User: The target is a lipocalin-like domain-containing protein from Flavobacteriaceae: MKKIKMNYKMLLIIPFLGISCSSDDSNDSNISAEIFGKWKISSSKYGGNIENLDQCELLETFEFFENNKLDIKEYDQIGYNTNCTEVGSNTLLDYSVVNNVLTYTNPTGGYTGGEFTMKFYIRELSNQNLKLELFYEIDGYGQEGNVPASEIWISNWTKVN

The starting minibinder is: MPRLPFRLTKPDKEIRKELRERLLKELDRLLEAVSSSSSSEERSEEIKREMDRRFERELDEKLRRRRERRRRR

This is the structural model for those sequences.
Amino acid sequence: MKKIKMNYKMLLIIPFLGISCSSDDSNDSNISAEIFGKWKISSSKYGGNIENLDQCELLETFEFFENNKLDIKEYDQIGYNTNCTEVGSNTLLDYSVVNNVLTYTNPTGGYTGGEFTMKFYIRELSNQNLKLELFYEIDGYGQEGNVPASEIWISNWTKVN
Amino acid sequence: MPRLPFRLTKPDKEIRKELRERLLKELDRLLEAVSSSSSSEERSEEIKREMDRRFERELDEKLRRRRERRRRR
Repeated sequence: MKKIKMNYKMLLIIPFLGISCSSDDSNDSNISAEIFGKWKISSSKYGGNIENLDQCELLETFEFFENNKLDIKEYDQIGYNTNCTEVGSNTLLDYSVVNNVLTYTNPTGGYTGGEFTMKFYIRELSNQNLKLELFYEIDGYGQEGNVPASEIWISNWTKVN
Repeated sequence: MPRLPFRLTKPDKEIRKELRERLLKELDRLLEAVSSSSSSEERSEEIKREMDRRFERELDEKLRRRRERRRRR
């Protein structure tokens, strides 16, 4: 199954081969250039199950800047307020993309003031589509390493003008 | 005191949603009970502030307990 998926990646010549072939020759530049800009979440799957994103979750955006900074805007309904409120302090995070792995970190954003890090495979990247698969997480309180299958988060994002 | 992360993981988001739903139902009940009072607006705002403090305390405790149960993963 895993080998068939990798071979299918190669057999999906245009999108996957474009990433693989172009990425191997000048991969860091091409992948970094296409990822720049603002992306809005369009779908989410968690532990193999499609999630019904609520009205606040659908407002989530990633914005990747050319200077290796990332802004994440996430929303939730907090307290007695029914409006969507921006949650977290998610501006100007350091990110990197190496070998189709997106990494971002907040060195003091974990549960106990330690590191909070997420790593994603970039499964799809084009001018309009970004697909991320979370595979590794540090939360600063007991979780450090590859996420179990029940916690794999696969998300699709669409470019915002 | 443990701090919330800058971004909740998916299991922790579900805990937050469930707690919020429950406390909003209790808030609605409490606000209805004071609506007939002559100082209902001020009383309502105090109830809302107390519910916010309670939400933060209970969320912190539930997230801490979940993380403690997942030690050594």

Where does it sit?

Reply: Its N-terminal loop and two helices lie against target strands and loops rich in acidic residues, including E51, E74, D76 and D139, and aromatic ones, including Y46, Y80 and Y111. All structures and binding changes here are computed rather than measured. Mutations are always in the binder, and each mutant is built on and compared with the best design so far.

User: What does E14V do?

Reply: E14, in the first helix, sits near the like-charged target E51. Predicted binding is improved, and V14 is carried forward. The binder shifts and valine rests against target Y46, probably replacing charge repulsion with a hydrophobic contact.

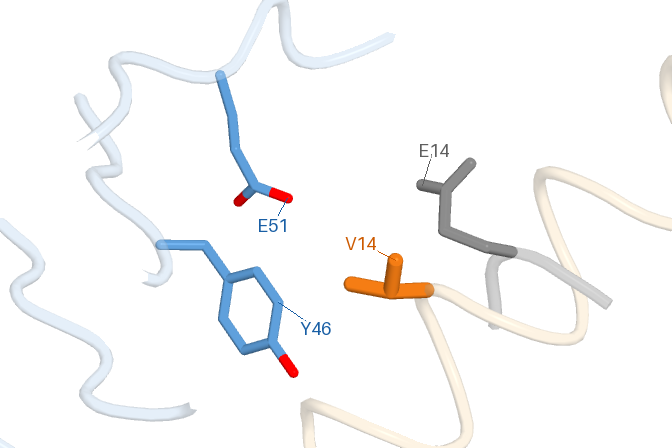
E14V beside target Y46 and E51, with the old side chain gray, the new one orange and target residues blue. These views use one predicted model apiece and draw its polar contacts as dashes; the text counts only contacts that most of the models share.

User: And D60Y?

Reply: D60, in the second helix, hydrogen-bonds to target Y111. Predicted binding is essentially unchanged, so aspartate stays. The new ring only grazes Y111, suggesting that the hydrogen bond is dispensable.

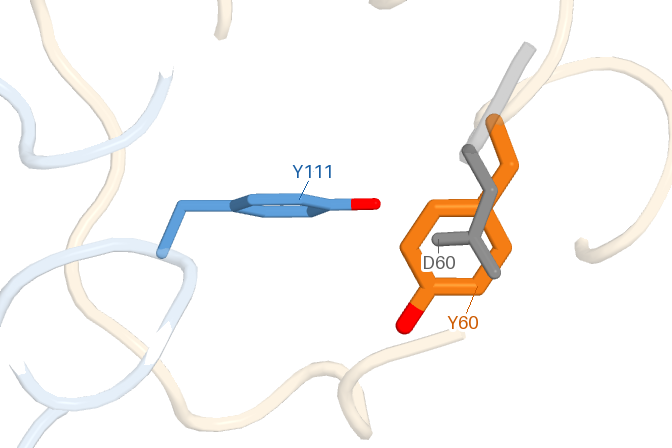
D60Y beside target Y111.

User: What about R7E?

Reply: R7, in the N-terminal loop, forms a salt bridge with target E74, hydrogen-bonds to Y104 and lies against I72 and F116. The mutant ranks far higher and becomes the best design so far. E7 makes a backbone hydrogen bond with target G110, and the binder repositions, letting its R70 engage target D139 and the backbones of E137 and Q143. The gain may come from that rearrangement more than from glutamate itself.

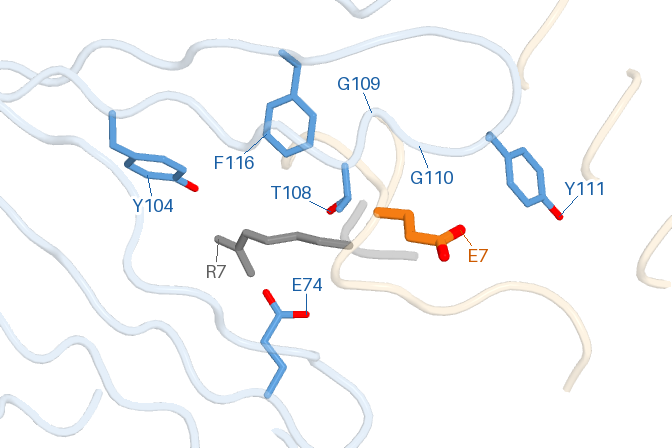
R7E with target E74, Y104, G110 and F116.

User: How does R16K fare?

Reply: R16, in the first helix, forms a salt bridge with target D76. Predicted binding is sharply reduced. Lysine keeps the bridge, but binder T9 loses target E137 and R70 loses the Q143 backbone. Arginine's broader charged group may hold the helix more precisely, though the local contacts do not explain so large a drop.

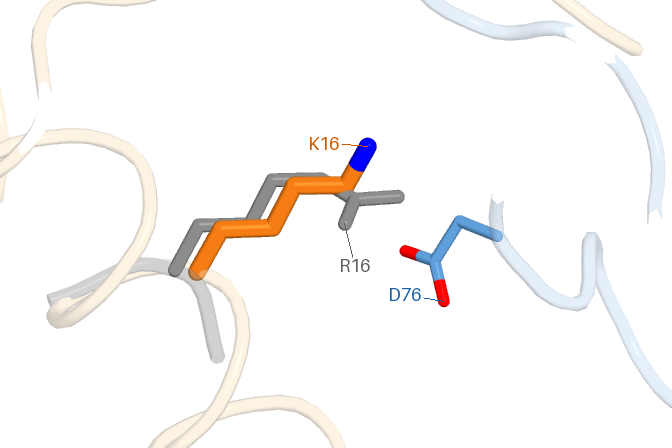
R16K beside target D76.

User: What happens with M51F?

Reply: M51, in the second helix, has no consistent contact with the target. The mutant ranks about level and is not kept. Phenylalanine reaches target G79 and Y80, but that extra packing apparently adds little.

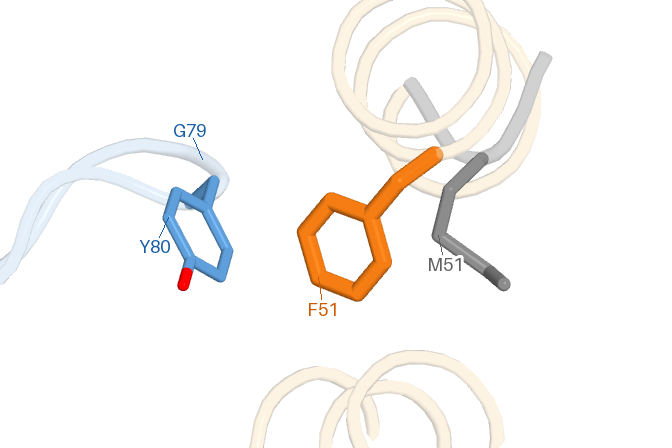
M51F with target G79 and Y80.

User: And D12Q?

Reply: D12, in the first helix, lies near the negative charge of target E137. Predicted binding hardly changes, and D12 remains. Glutamine hydrogen-bonds to the backbone of target D139, yet neither that bond nor removing the charge seems to matter much.

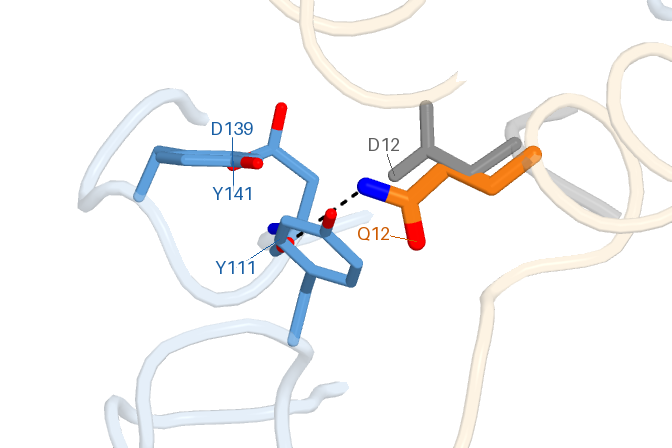
D12Q with target Y111, D139 and Y141.

User: What does R70S do?

Reply: R70, late in the second helix, forms salt bridges with target E137 and D139 and hydrogen-bonds to the backbones of E137 and Q143. The mutation is predicted to destabilize the complex greatly. Serine only brushes target D139 and Q143, and is presumably too short, as well as uncharged, to tie this acidic patch together.

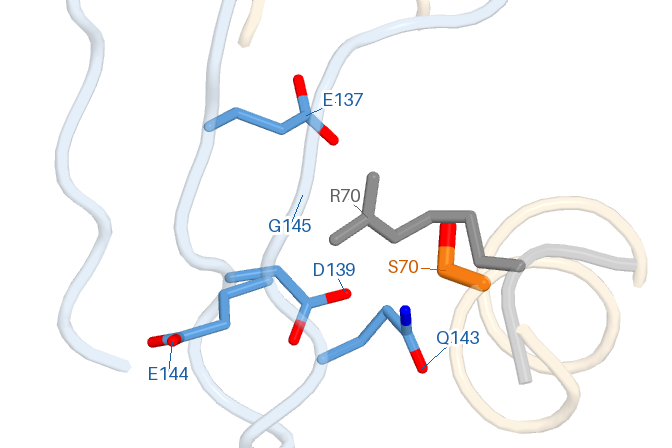
R70S with target E137, D139 and Q143.

User: How about V14Q?

Reply: V14 rests against target Y46. The mutant ranks lower, so valine stays. Glutamine still touches Y46 and adds a hydrogen bond to target E51, but the binder moves, loosening contacts with target Y111, E137 and Q143. Since valine outranks both glutamate and glutamine, a compact nonpolar side chain seems to suit this spot.

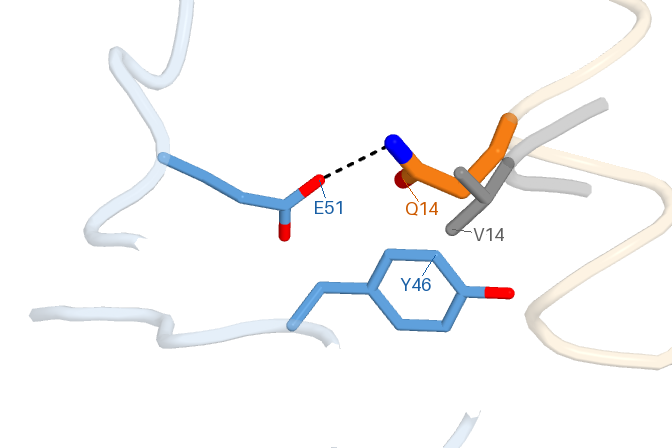
V14Q beside target Y46 and E51.

User: What about F6R?

Reply: F6, in the N-terminal loop, lies against target E74, G88, N90 and N106. Predicted binding is about the same, and F6 is retained. In a shifted arrangement, arginine hydrogen-bonds to the backbones of target G110 and Y111, while binder R70 loses some of its hold on E137 and D139. The gains and losses may cancel.

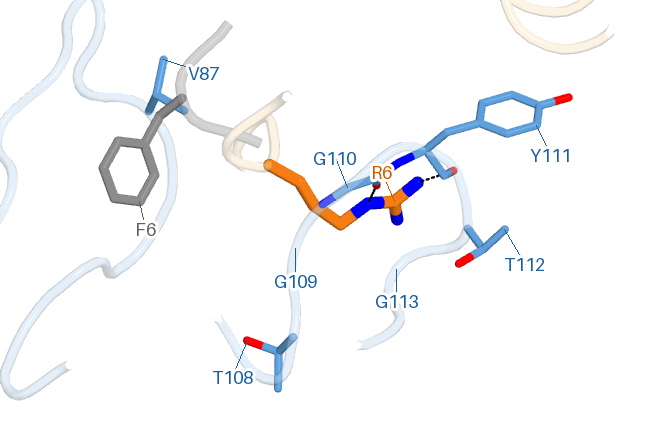
F6R near target G110, Y111 and G113, with the old binder laid onto the new pose.

User: And E7R/K10E/V14E/S44E together?

Reply: E7 bonds to target G110 through its backbone. K10, in the first helix, lies against target Y46 and W153 and pairs with E51. V14 also touches Y46, while binder S44, in the second helix, has no lasting contact. The mutant ranks far lower, and no reliable placement emerges. Glutamates at 10 and 14 could both repel target E51, but the mutations' effects cannot be separated.

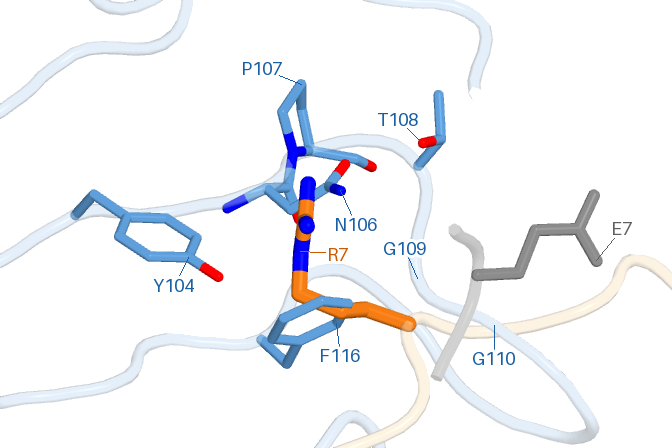
E7R near target N106, G110 and F116, with the mutant laid onto the earlier design's pose.

User: What happens with R67W?

Reply: R67, in the second helix, lies against target Y141. Predicted binding is greatly reduced. Tryptophan touches Y141 and also target T112, but binder T9 and R70 lose hydrogen bonds to target E137, and R70 also to Q143. The bulky ring may disturb that network, or the positive charge may be missed.

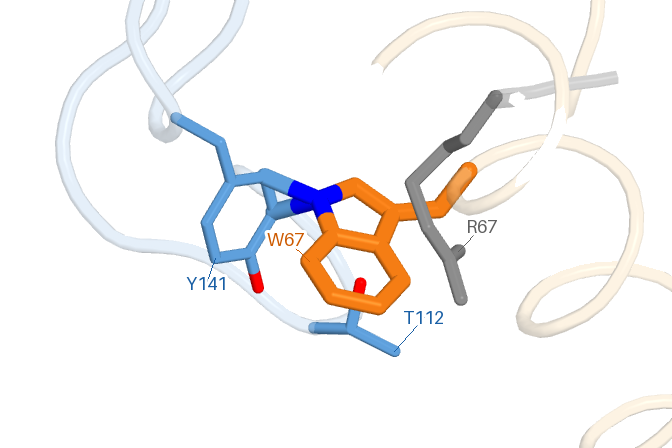
R67W with target T112 and Y141.

User: How does E7R/V14E/R22E/L63I fare?

Reply: E7 and V14 contact target G110 and Y46, respectively. R22, in the first helix, makes no regular contact, and L63, in the second, leans on target Y111. This set is predicted to destabilize the complex severely, leaving the binder's position uncertain. Glutamate at 14 may again repel target E51, though no single mutation can be blamed.

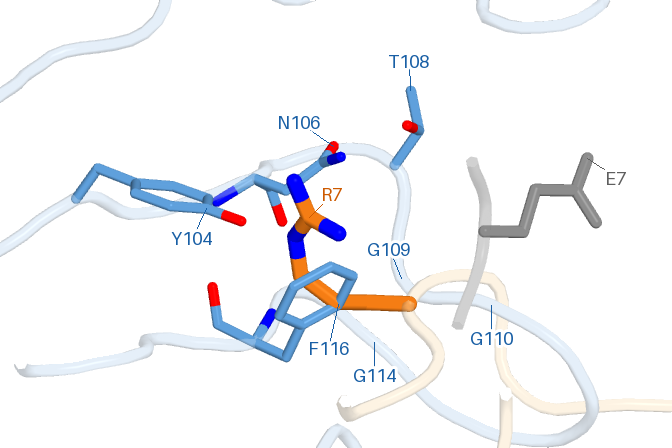
E7R near target Y104, G110 and F116, with the mutant laid onto the earlier design's pose.

User: And R20E?

Reply: R20, in the first helix, hydrogen-bonds to the backbone of target Q77. The mutant ranks much lower, with no dependable bound arrangement. Glutamate cannot donate that bond, and it probably brings an unwelcome negative charge near target D76.

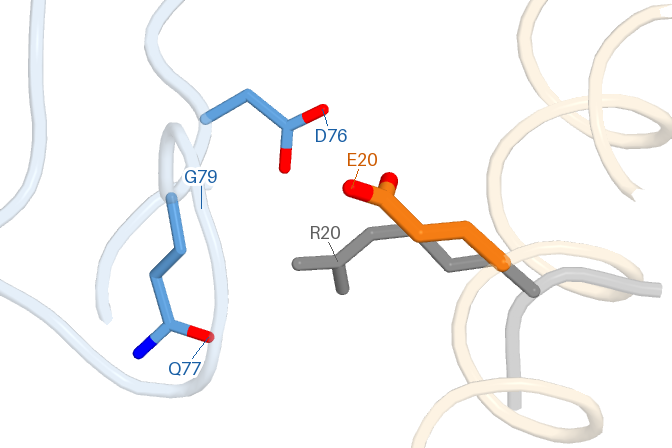
R20E near target D76, Q77 and G79, with the mutant laid onto the earlier design's pose.

User: What about R3P/P5L/E7R/R64E?

Reply: R3 and P5 in the N-terminal loop, and R64 in the second helix, have no stable target contacts. E7 has its backbone bond to target G110. Predicted binding is improved, making this the best design so far.

P3 now rests on target T85, L5 forms a backbone hydrogen bond with G88, and R7 lies against I72, E74 and N106 while bonding to the I72 backbone. Binder M1 and L4 also reach target Y80 and D76, while E64 stays unengaged. The better-seated loop probably helps, though no one mutation earns the credit. Which residue suits position 7 seems to depend on its surroundings.

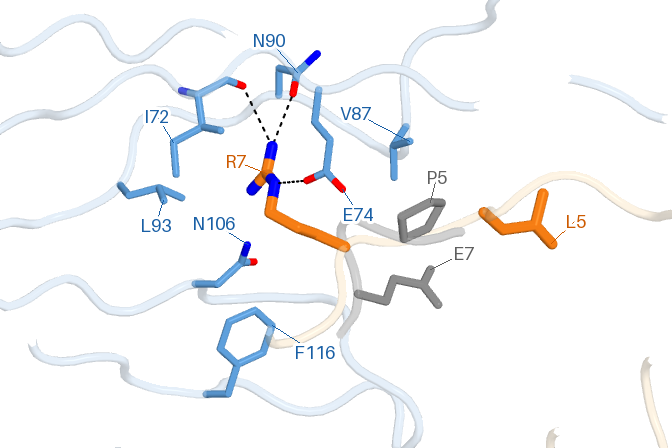
E7R and P5L with target I72, E74, V87 and N106.

User: What does E68R do?

Reply: E68, in the second helix, has no persistent target contact. Predicted binding is unchanged, and the mutation is dropped. Arginine finds no partner either, which likely explains the indifference.

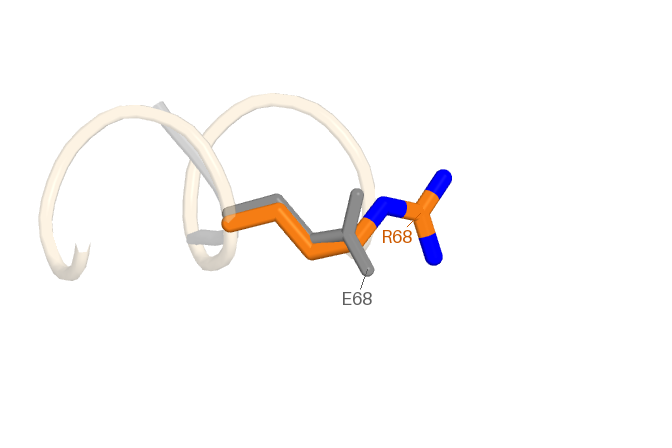
E68R, with no target residue close enough to be drawn.

User: And R65E?

Reply: R65, on the same helix, also makes no steady contact. The ranking barely moves, so R65 stays. Glutamate remains clear of the target too, suggesting that charge matters little here.

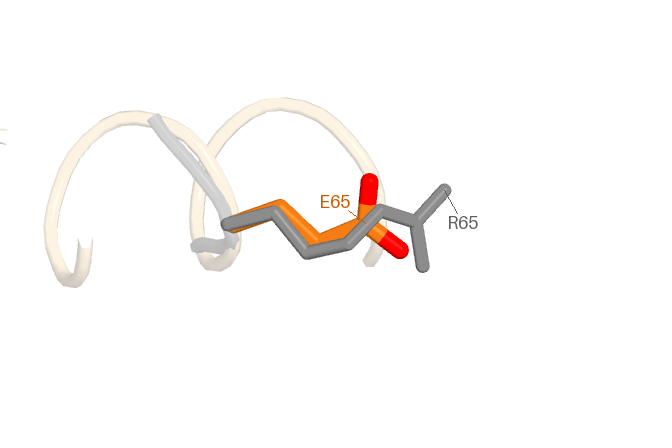
R65E, with no target residue close enough to be drawn.

User: How about R73Q?

Reply: R73, at the binder's C-terminus, just brushes target P148. The mutant ranks about the same and is not adopted. Glutamine skims target N146 and P148, contacts probably too light to count.

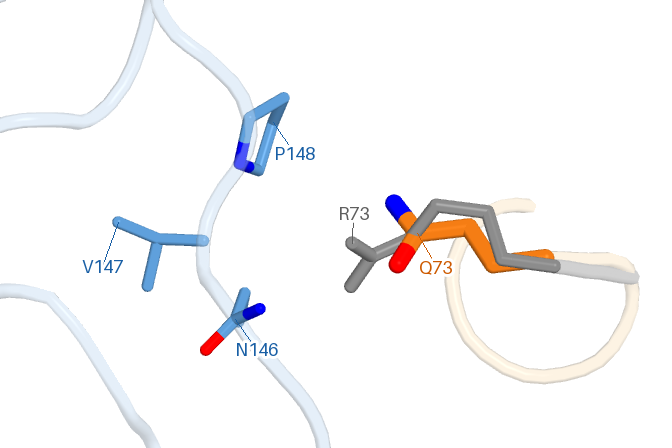
R73Q with target N146, V147 and P148.

User: What happens with P3I/S38E/K48R/D60E?

Reply: P3 rests on target T85, and S38, between the helices, has no regular contact. In the second helix, K48 touches target Y80 and D60 touches Y111. Predicted binding is strongly reduced. R48 keeps Y80, E60 hydrogen-bonds to Y111 and E38 remains free, but the binder shifts. I3 now meets target Y111, and binder M1 and L4 lose Y80 and D76. Displacement of the loop is a plausible cause, though it cannot be pinned on one mutation.

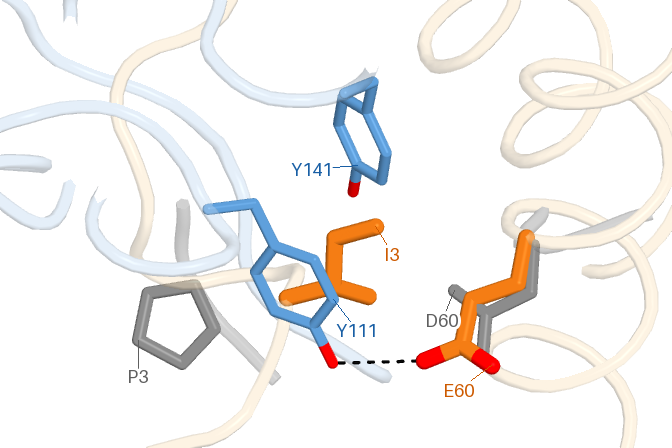
P3I and D60E with target Y111 and Y141, with the old binder laid onto the new pose.

User: And L5P/K10H/E21K/D52E?

Reply: L5 bonds to target G88 through its backbone, and K10 lies against Y46 and W153 while pairing with E51. E21, in the first helix, has no lasting contact, and D52, in the second, hydrogen-bonds to target Y80. The mutant ranks far lower. P5 keeps G88, E52 still touches Y80, and K21 stays free. H10 retains the aromatic contacts but trades the salt bridge for a hydrogen bond. The binder also moves, and its M1 and L4 again lose their partners. Either loss could contribute.

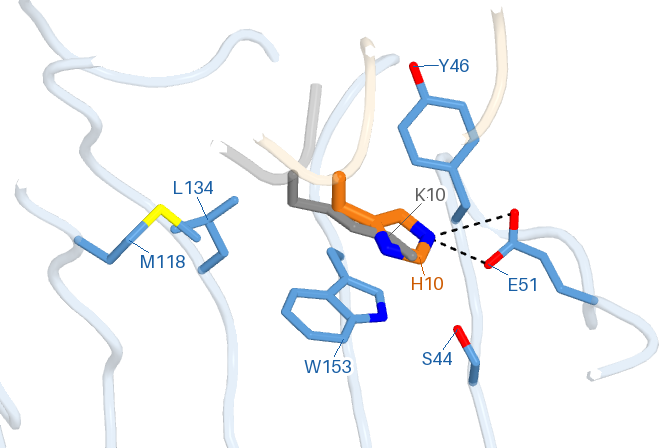
K10H with target Y46, E51 and W153.

User: Which design is best overall?

Reply: The one carrying R3P/P5L/E14V/R64E relative to the start, with position 7 back to arginine. It ranks far higher than the starting design, and its interface is confidently predicted.

Its sequence is: MPPLLFRLTKPDKVIRKELRERLLKELDRLLEAVSSSSSSEERSEEIKREMDRRFERELDEKLERRRERRRRR

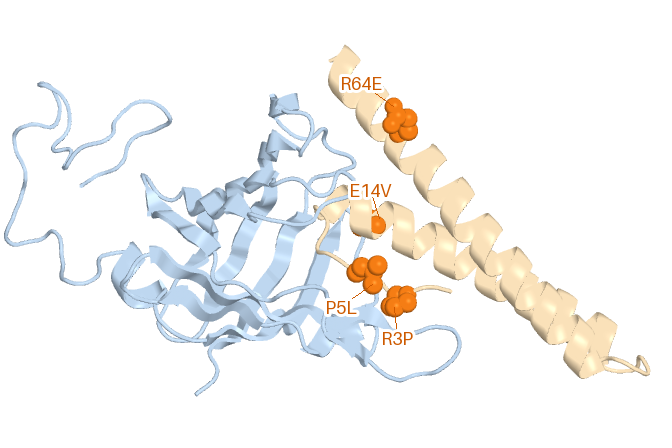
The whole final complex, with the target pale blue, the binder pale orange and side chains that differ from the start as orange spheres.

User: So what does this target want from a binder?

Reply: The predictions favor well-placed arginines: R16 at target D76, R20 by Q77 and G79, R67 against Y141, and R70 among E137, D139 and Q143. The substitution tried at each is costly, even lysine at 16. Position 14 favors a small hydrophobic side chain against target Y46. Binder K10, K13 and K17 pair with target E51, E74 and E57, though none is tested alone.

The predictions also favor an N-terminal loop seated along target D76, T85 and G88, as it is with P3, L5 and R7 together. Binder L24 and L27 cover target Y80, and L63 meets Y111. Positions 6, 12, 51, 60, 65, 68 and 73 tolerate the single changes tried, without gain.

What the predictions argue against is a polar residue at 14, an acid at 20, tryptophan at 67, a short side chain at 70, and combinations that unseat the loop.